The target is a YlxR domain-containing protein from Pseudonocardiaceae, possibly a single domain of it. The binding site combines strands, loops and a helix, mixing hydrophobic side chains with charged ones. The binder is a nanobody with three binding loops, CDR1, CDR2 and CDR3.

Target sequence: MVRRRGSVFTHDGPVRTCIGCRARTSYAELLRVVAVDGTVIPDTRRRLPGRGAWLHPDPQCLRNAEKRRAFPRALRARGALDVEGVREHVERFGKTVAGSPRDRHEARKQVDPS

Starting nanobody: QVQLQESGGGLVQPGGSLRLSCAASGSIRYIYIMGWYRQVPGKERELVATITASGRTKFADSARGRFTISRGNAKNTVYLQMNNLKPEDTAVYYCWSIDYHAEVEKTWGQGTQVTVSS

In silico complex, binder last:
Amino acid sequence: MVRRRGSVFTHDGPVRTCIGCRARTSYAELLRVVAVDGTVIPDTRRRLPGRGAWLHPDPQCLRNAEKRRAFPRALRARGALDVEGVREHVERFGKTVAGSPRDRHEARKQVDPS
Amino acid sequence: QVQLQESGGGLVQPGGSLRLSCAASGSIRYIYIMGWYRQVPGKERELVATITASGRTKFADSARGRFTISRGNAKNTVYLQMNNLKPEDTAVYYCWSIDYHAEVEKTWGQGTQVTVSS
């Protein structure tokens, strides 16, 4: 069986609840995140101080967590949090739905007559 | 490692305006948040304003209504527009950021002097 991503691991570590889908999962499968100054930061080394929350690093769980406003609740933050750093992390690791790269319709921003 | 360079400080009369700029360079992967602190000699640094990657802003009470903060298109530059400046705004202004490599630690610029005097 060829494994490319999500290698099969045997873990006896703690179980955590994903704030996106609410499933209880081995923490080895989850991304820890923390809130700093109104933004949510991925804690990939699981060493950052403060209250953390756990999320499957995939677009659907991120979308669900956003729709349910789970980040402020789980992180005990006052008001909305910026999750773009977590979104960048999720997109970079390739757990998104397989699809074409975004078509690039770049605005041409040069050719100034002088 | 991210490095920050401030510019735009100087001498201005009360009621005047200044625009501070801060550009990030070096090994940039992602900057989660940028902002400004200021320091009057003999006092602790104090927050002036912050802006997140999505553009959410926060201001200290002393700055609200007079200052605005924005990020450049690439999100690696931050600007502080300071209007209706008062002598109490005299300080060294420090740019700071939190980025992917520094985790939650702030990276600081060298500071730029703002002096409001007649």
């Amino acid at each position: 069986m060829v494994r490319r991503r999500g290698s099969v691991f045997t873990h006896d570590g703690p179980v955590r609840t994903c704030i996106g889908c609410r499933a209880r999962t081995s923490y080895a499968e989850l991304l820890r995140v923390v809130a700093v100054d109104g933004t949510v930061i991925p804690d990939t080394r699981r060493r950052l101080p403060g209250r953390g929350a756990w999320l499957h690093p995939d677009p659907q769980c991120l979308r669900n967590a956003e729709k349910r406003r789970a980040f402020p609740r789980a992180l005990r933050a006052r008001g909305a949090l910026d999750v773009e750093g977590v979104r960048e992390h999720v997109e970079r690791f390739g757990k998104t739905v397989a699809g074409s790269p975004r078509d690039r319709h770049e605005a041409r921003k040069q050719v100034d007559p002088s | 490692q991210v490095q920050l360079q401030e510019s735009g400080g100087g001498l201005v009369q009360p009621g005047g305006s200044l625009r501070l700029s801060c550009a990030a360079s070096g090994s940039i992967r992602y900057i989660y948040i940028m902002g400004w602190y200021r320091q009057v000699p003999g006092k602790e640094r104090e927050l002036v304003a912050t802006i997140t990657a999505s553009g959410r802003t926060k201001f200290a009470d002393s700055a609200r209504g007079r200052f605005t903060i924005s990020r450049g298109n690439a999100k690696n530059t931050v600007y502080l527009q300071m209007n209706n400046l008062k002598p109490e705004d005299t300080a060294v202004y420090y740019c700071w950021s939190i980025d992917y490599h520094a985790e939650v630690e702030k990276t600081w610029g060298q500071g730029t002097q703002v002096t409001v005097s007649s």

Every structure and binding effect described here is computed, not measured. Residues are numbered sequentially along each chain, not by an antibody scheme. Each step mutates the nanobody and is judged against the reference, the best design so far.

Step 1. In the nanobody's CDR1, Tyr30 rests on the target's Glu84, Gly85 and Glu88, and Ile33 on its Asp37 and Thr39. Does Tyr30→Gly + Ile33→Val bring about stronger binding than the starting design has?

Result: No, predicted binding weakens, and the variant cannot be placed reliably on the target. Both mutations remove packing surface, so either could be responsible.

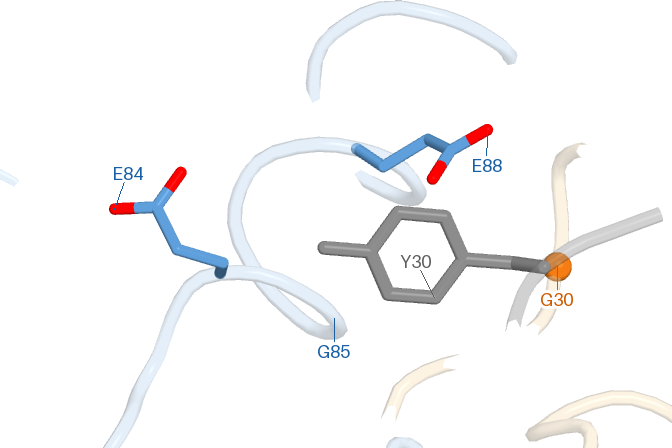
Tyr30→Gly beside the target's Glu84, Gly85 and Glu88, with the old side chain gray, the new residue orange and target residues blue. Here and below, any dashes link polar atoms that lie close in one sampled model; some don't hold up in repeat predictions, and the text doesn't count them.

Step 2. Tyr32, also in CDR1, lies against the target's Ile41, Pro42 and Gly85. What happens to binding when the nanobody carries Tyr32→Val?

Result: Binding probably deteriorates, and no dependable pose emerges. Valine may be too short to bridge strand and helix as the ring does.

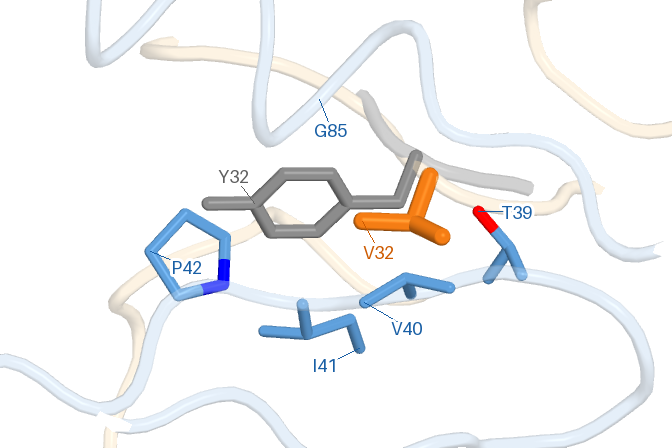
Tyr32→Val, overlaid on the reference pose, with the target's Ile41, Pro42 and Gly85.

Step 3. Tyr30 covers an acidic stretch of the target's helix, at Glu84, Gly85 and Glu88. Is Tyr30→Lys a gain-of-affinity mutation?

Result: No, it reduces predicted affinity and leaves the binding geometry uncertain. A complementary charge apparently cannot replace the ring's broad surface.

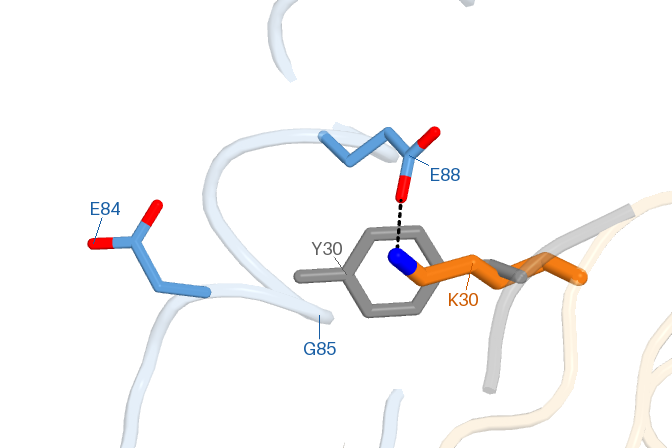
Tyr30→Lys near the target's Glu84, Gly85 and Glu88.

Step 4. Asparagine offers a small, neutral amide where Tyr30 meets that same stretch. Does Tyr30→Asn strengthen binding?

Result: No, modelled binding weakens, again without a trustworthy pose. As with lysine, hydrogen-bonding ability seems a poor exchange for aromatic packing.

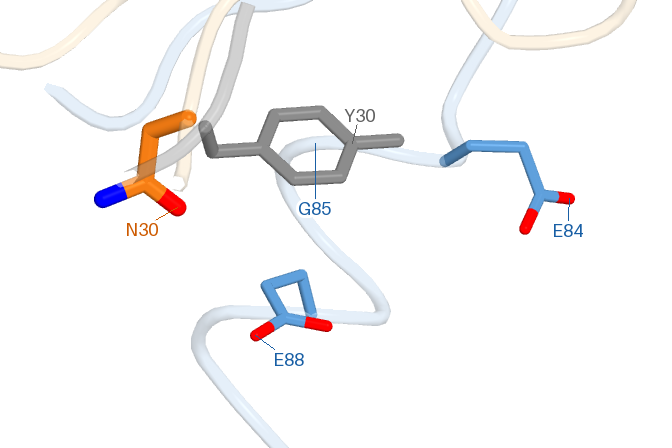
Tyr30→Asn, overlaid on the reference pose, with the target's Glu84, Gly85 and Glu88.

Step 5. In CDR2, Ala53 makes a backbone hydrogen bond with the target's Asp82. What happens to binding with Ala53→Glu?

Result: Binding probably deteriorates, and the nanobody's placement becomes unclear. The added negative charge may be repelled by the target's Asp82 and Glu84.

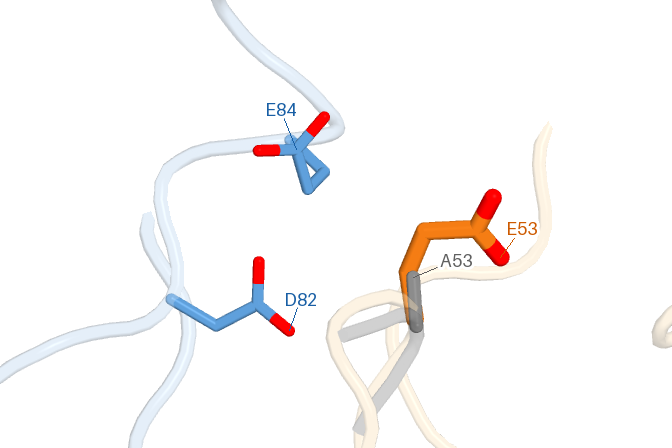
Ala53→Glu, overlaid on the reference pose, with the target's Asp82 and Glu84.

Step 6. Glu103, in CDR3, forms a salt bridge with the target's Arg45 and leans on its Leu48. Is Glu103→Gly a gain-of-affinity mutation?

Result: Yes, predicted affinity improves greatly, and this variant becomes the reference. Gly103 only grazes the target's Ile41 and Leu48, but the nanobody's Ile98 now packs against the target's Val36. A flexible glycine may let CDR3 settle onto hydrophobic surface, outweighing the lost salt bridge.

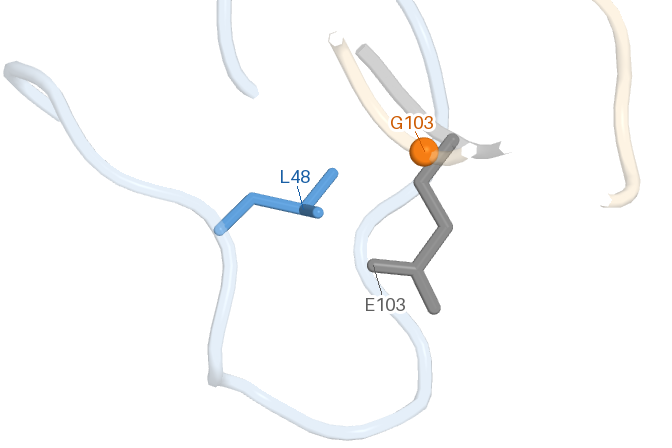
Glu103→Gly by the target's Leu48, with the earlier binder overlaid on the new pose.

Step 7. With Gly103 in place, Tyr32 still contacts the target's Ile41, Pro42 and Gly85. Does Tyr32→Val bring about stronger binding in this setting?

Result: No, computed binding weakens sharply, with no reliable pose. The altered CDR3 does not appear to make the ring dispensable.

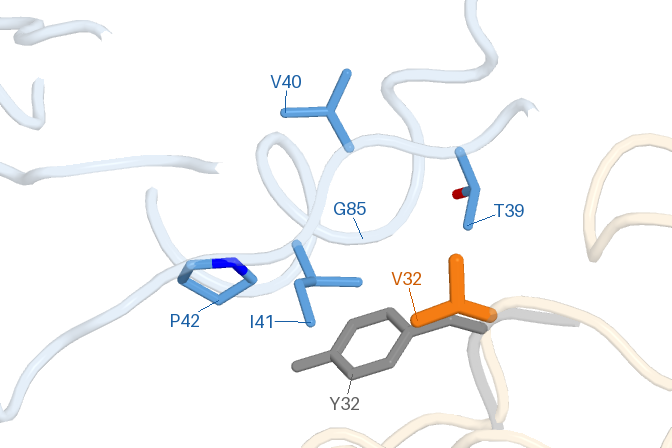
Tyr32→Val, overlaid on the reference pose, with the target's Thr39, Ile41, Pro42 and Gly85.

Step 8. Arg29, in CDR1, forms a salt bridge with the target's Glu88 but also presses against its like-charged Arg92. What happens to binding with Arg29→Ser?

Result: Binding probably deteriorates a great deal. Ser29 hydrogen-bonds to Arg92, but the salt bridge and packing are gone. These likely mattered more than the repulsion.

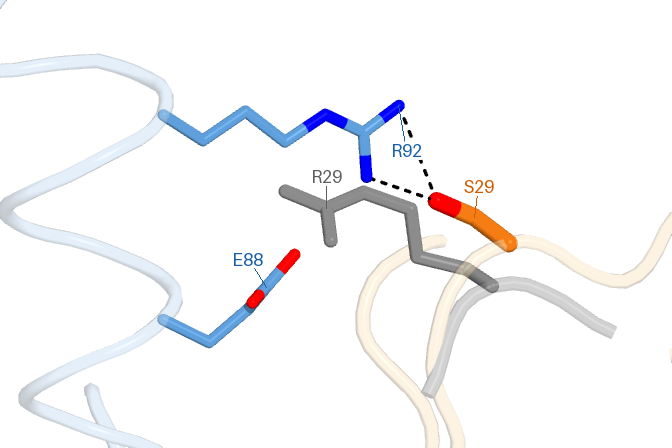
Arg29→Ser with the target's Glu88 and Arg92.

Step 9. Isoleucine, one carbon larger than valine, can also stand where Tyr32 meets the target's Ile41, Pro42 and Gly85. Is Tyr32→Ile a gain-of-affinity mutation?

Result: No, it greatly reduces predicted affinity, and the docking is uncertain. Hydrophobicity alone seems insufficient without tyrosine's reach and flat shape.

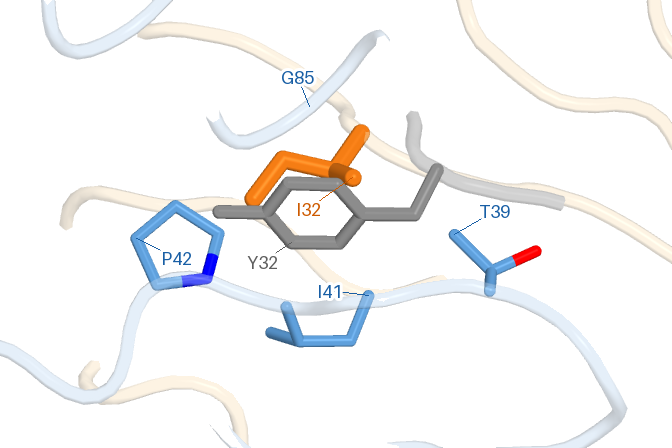
Tyr32→Ile with the target's Thr39, Ile41, Pro42 and Gly85.

Step 10. Arg56 in CDR2 hydrogen-bonds to the backbone of the target's Gly38, and Lys106 in CDR3 forms a salt bridge with its Asp37. Does Arg56→Ile + Lys106→Arg strengthen binding?

Result: No, modelled binding weakens. Ile56 rests on the target's Ala80 and Asp82, while Arg106 finds no lasting partner. Either lost polar link could explain the decline.

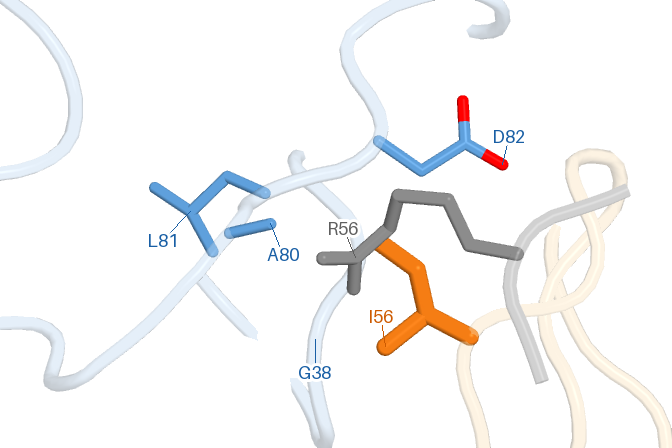
Arg56→Ile with the target's Gly38, Ala80, Leu81 and Asp82.

Step 11. Thr52, in CDR2, touches and hydrogen-bonds to the target's Asp82. What happens to binding with Thr52→Asn?

Result: Binding probably improves, and Asn52 joins Gly103 in the reference. It hydrogen-bonds to both Asp82 and the target's Thr39, also packing against the latter. The longer amide plausibly ties two parts of the site together, although the nanobody's Tyr30 loses touch with the target's Gly85.

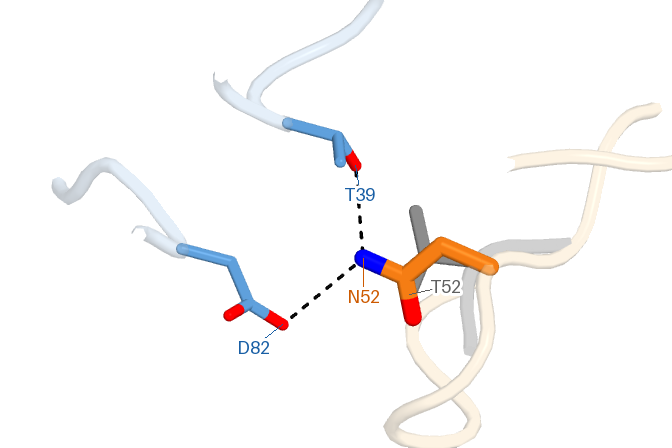
Thr52→Asn with the target's Thr39 and Asp82, the earlier binder overlaid on the new pose.

Step 12. Tyr32 sits on the target's Ile41, Pro42 and Gly85, and Tyr100 in CDR3 on its His89 and Phe93. Does Tyr32→Pro + Tyr100→Gly give a gain in affinity?

Result: No, predicted affinity falls steeply, and no convincing pose remains. Two rings vanish and both loop backbones may change, so the causes cannot be separated.

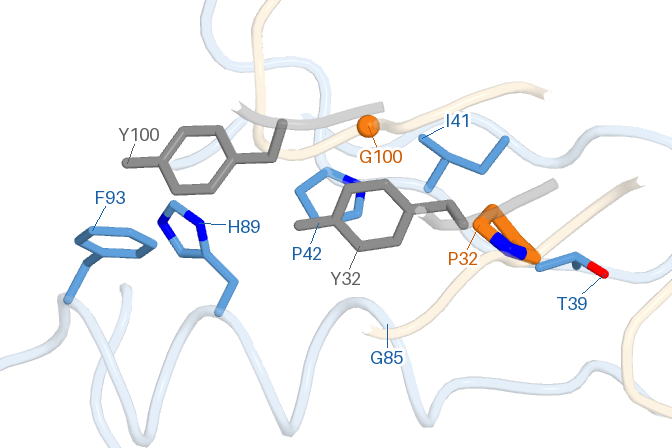
Tyr32→Pro + Tyr100→Gly with the target's Ile41, Pro42, Gly85, His89 and Phe93.

Step 13. Tyr30 now leans on the target's Glu88, and Ile33 on its Val36, Thr39 and Ile41. Does Tyr30→Leu + Ile33→Phe bring about stronger binding?

Result: No, computed binding is much weaker and the pose is in doubt. Losing Tyr30 was already unfavorable on its own, and phenylalanine may also crowd the strands.

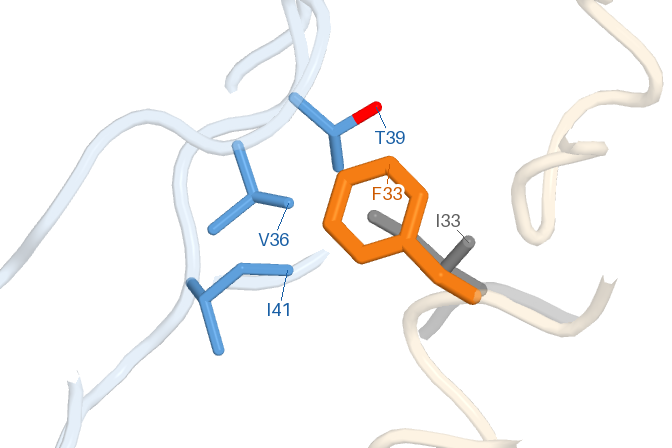
Ile33→Phe, overlaid on the reference pose, with the target's Val36, Thr39 and Ile41.

Step 14. In CDR2, Thr50 brushes the target's Asp37, and Ser54 hydrogen-bonds to its Asp82. What happens to binding with Thr50→Tyr + Ser54→Arg?

Result: Binding probably deteriorates severely. Tyr50 packs against Asp37, while Arg54 forms a salt bridge with Asp82 and reaches the target's Glu84. However, the nanobody's Ile98 leaves the target's Val36, suggesting that the added bulk disturbs the fit elsewhere.

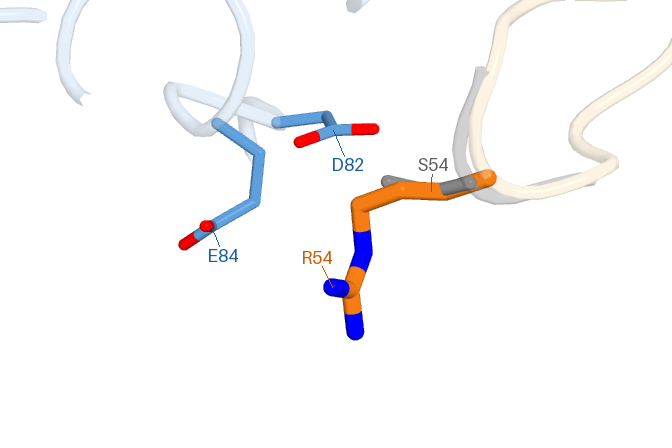
Ser54→Arg with the target's Asp82 and Glu84.

Step 15. In CDR3, Tyr100 contacts the target's His89 and Phe93, while Ala102 just skims its Arg45. Does Tyr100→Ile + Ala102→Asn give a gain in affinity?

Result: No, it greatly reduces predicted affinity. Neither new residue holds a stable contact, and the nanobody's Glu105 stops packing on Arg45. Lost aromatic packing is a plausible cause, though it is not tested alone.

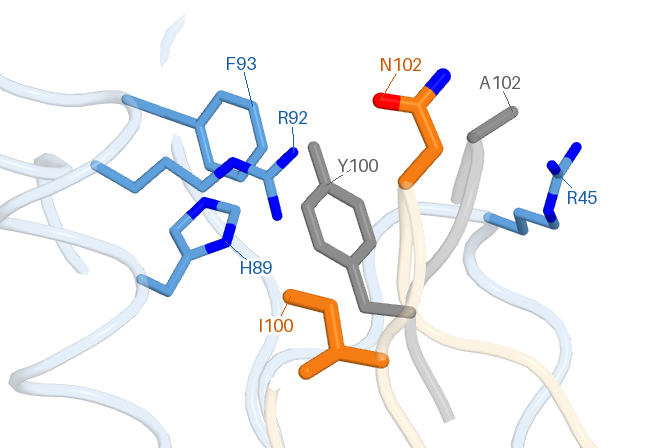
Tyr100→Ile + Ala102→Asn with the target's Arg45, His89, Arg92 and Phe93.

Step 16. Asp99, in CDR3, has no persistent target contact, and Ala102 lightly touches the target's Arg45. Does Asp99→Phe + Ala102→Asp strengthen binding?

Result: Yes, stronger binding is predicted, and both mutations enter the reference. Asp102 makes a backbone hydrogen bond with Arg45, while Phe99 has no lasting partner. The nanobody's Trp96 gains packing on the target's Val36, as its Ile33 eases away from Val36, Thr39 and Ile41. Moving the negative charge toward Arg45 may help, but either mutation could be reshaping the loop.

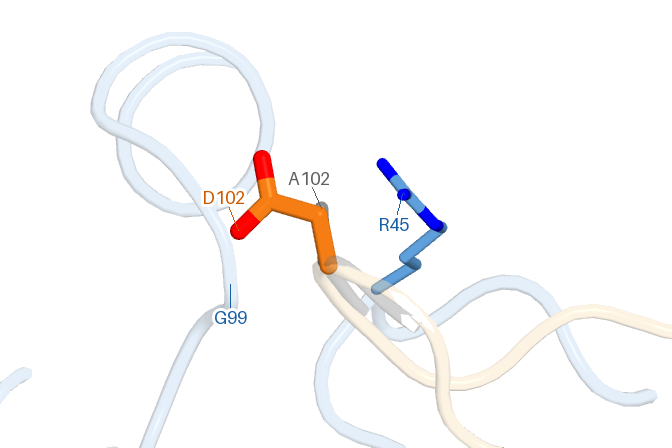
Ala102→Asp with the target's Arg45 and Gly99.

Step 17. Ile33 now only grazes the target's Val36, Asp37, Thr39 and Ile41, and Ser54 still hydrogen-bonds to its Asp82. What happens to binding with Ile33→Leu + Ser54→Leu?

Result: Binding probably deteriorates. Leu33 packs on Val36, Thr39 and Ile41, and Leu54 on the target's Asp82 and Glu84. Trading a hydrogen bond for a greasy side chain among acids may cancel the benefit of more packing.

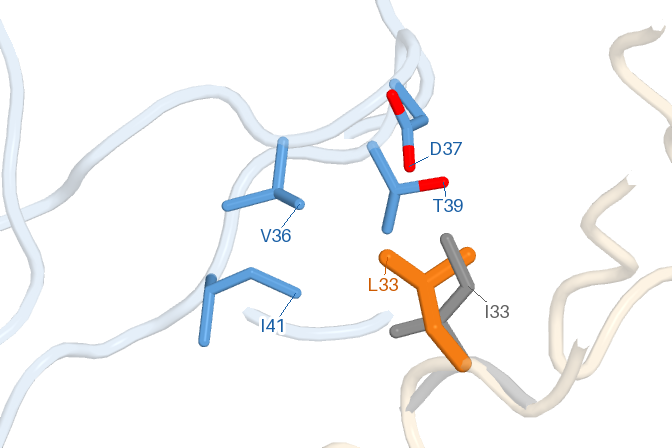
Ile33→Leu with the target's Val36, Asp37, Thr39 and Ile41.

Step 18. His101, in CDR3, makes no consistent contact with the target. Is His101→Asn a gain-of-affinity mutation?

Result: No, predicted affinity is essentially unchanged, and the reference keeps histidine. Asn101 merely brushes the target's Arg45, as would fit a peripheral position.

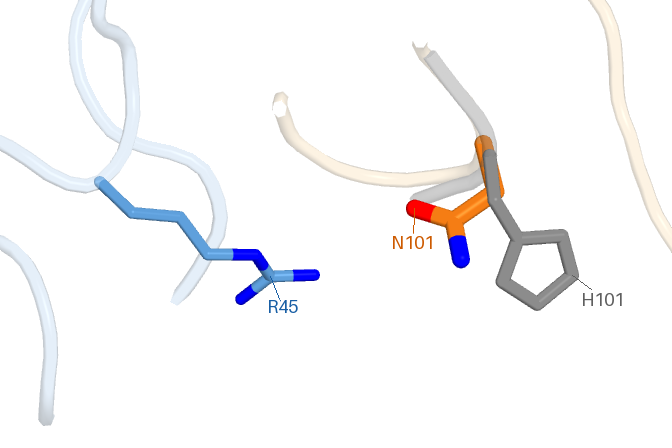
His101→Asn near the target's Arg45.

Step 19. Tyr32 spans the target's Ile41, Pro42 and Gly85, while Thr50 skims its Asp37. Does Tyr32→Asn + Thr50→Leu bring about stronger binding?

Result: No, modelled binding weakens sharply. Asn32 retains only Ile41, although Leu50 packs on Asp37 and the nanobody's Ile33 regains the target's Thr39 and Ile41. Earlier steps point to the missing ring, but Leu50 may contribute.

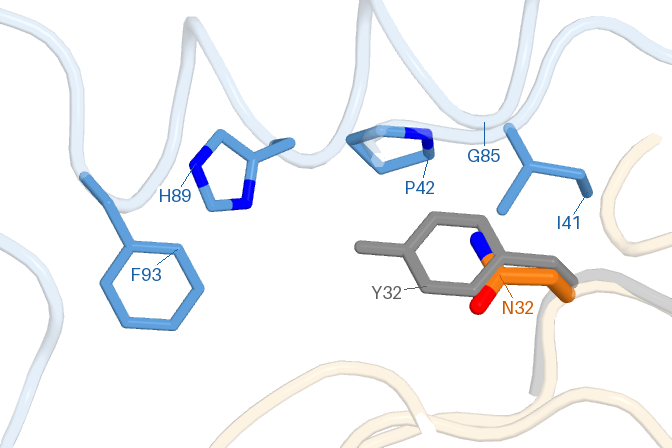
Tyr32→Asn with the target's Ile41, Pro42, Gly85, His89 and Phe93.

The best design overall comes from step 16 and carries Thr52→Asn + Asp99→Phe + Ala102→Asp + Glu103→Gly. It is predicted to bind far better than the starting nanobody, with a confidently modelled interface.

Final nanobody: QVQLQESGGGLVQPGGSLRLSCAASGSIRYIYIMGWYRQVPGKERELVATINASGRTKFADSARGRFTISRGNAKNTVYLQMNNLKPEDTAVYYCWSIFYHDGVEKTWGQGTQVTVSS

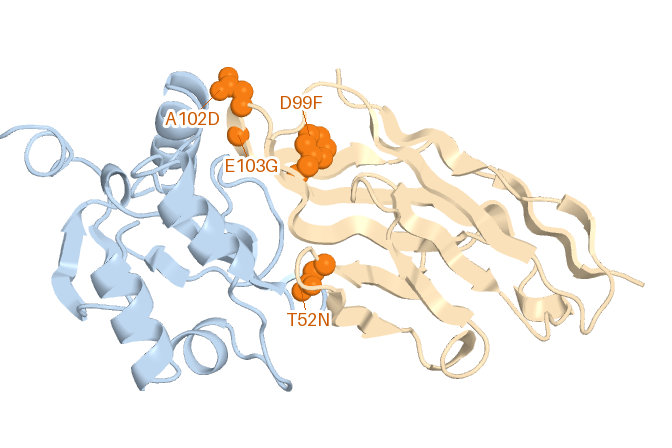
The final complex, with the target pale blue, the binder pale orange and side chains that differ from the start as orange spheres.

What, then, does this target want? The predictions favor tyrosines at nanobody position 32, over the target's Ile41, Pro42 and Gly85, and at position 30, against its Glu88 and Phe93. Tyr100 also meets Phe93, though its support comes only from paired mutations. Beside them, the long Arg29 is preferred to serine.

In CDR2, they favor compact polar side chains: Asn52 linking the target's Thr39 and Asp82, and probably Ser54 bonding to Asp82. The nanobody's Arg56 rests on Asp82 as well, and its Lys58 pairs with the target's Asp37.

In CDR3, they favor glycine at 103, with hydrophobic Trp96 and Ile98 covering the target's Val36, and Val104 on its Pro42 and Thr44. The nanobody's Asp102 and Glu105 engage the target's Arg45, with Asp102 supported only alongside Phe99.

The predictions argue against replacing the interface tyrosines, putting an acid at position 53 and, less certainly, adding bulk at 50 or 54. They also caution against judging a mutation by its own contacts, since an added salt bridge can accompany a poorer overall fit and a removed one a better fit.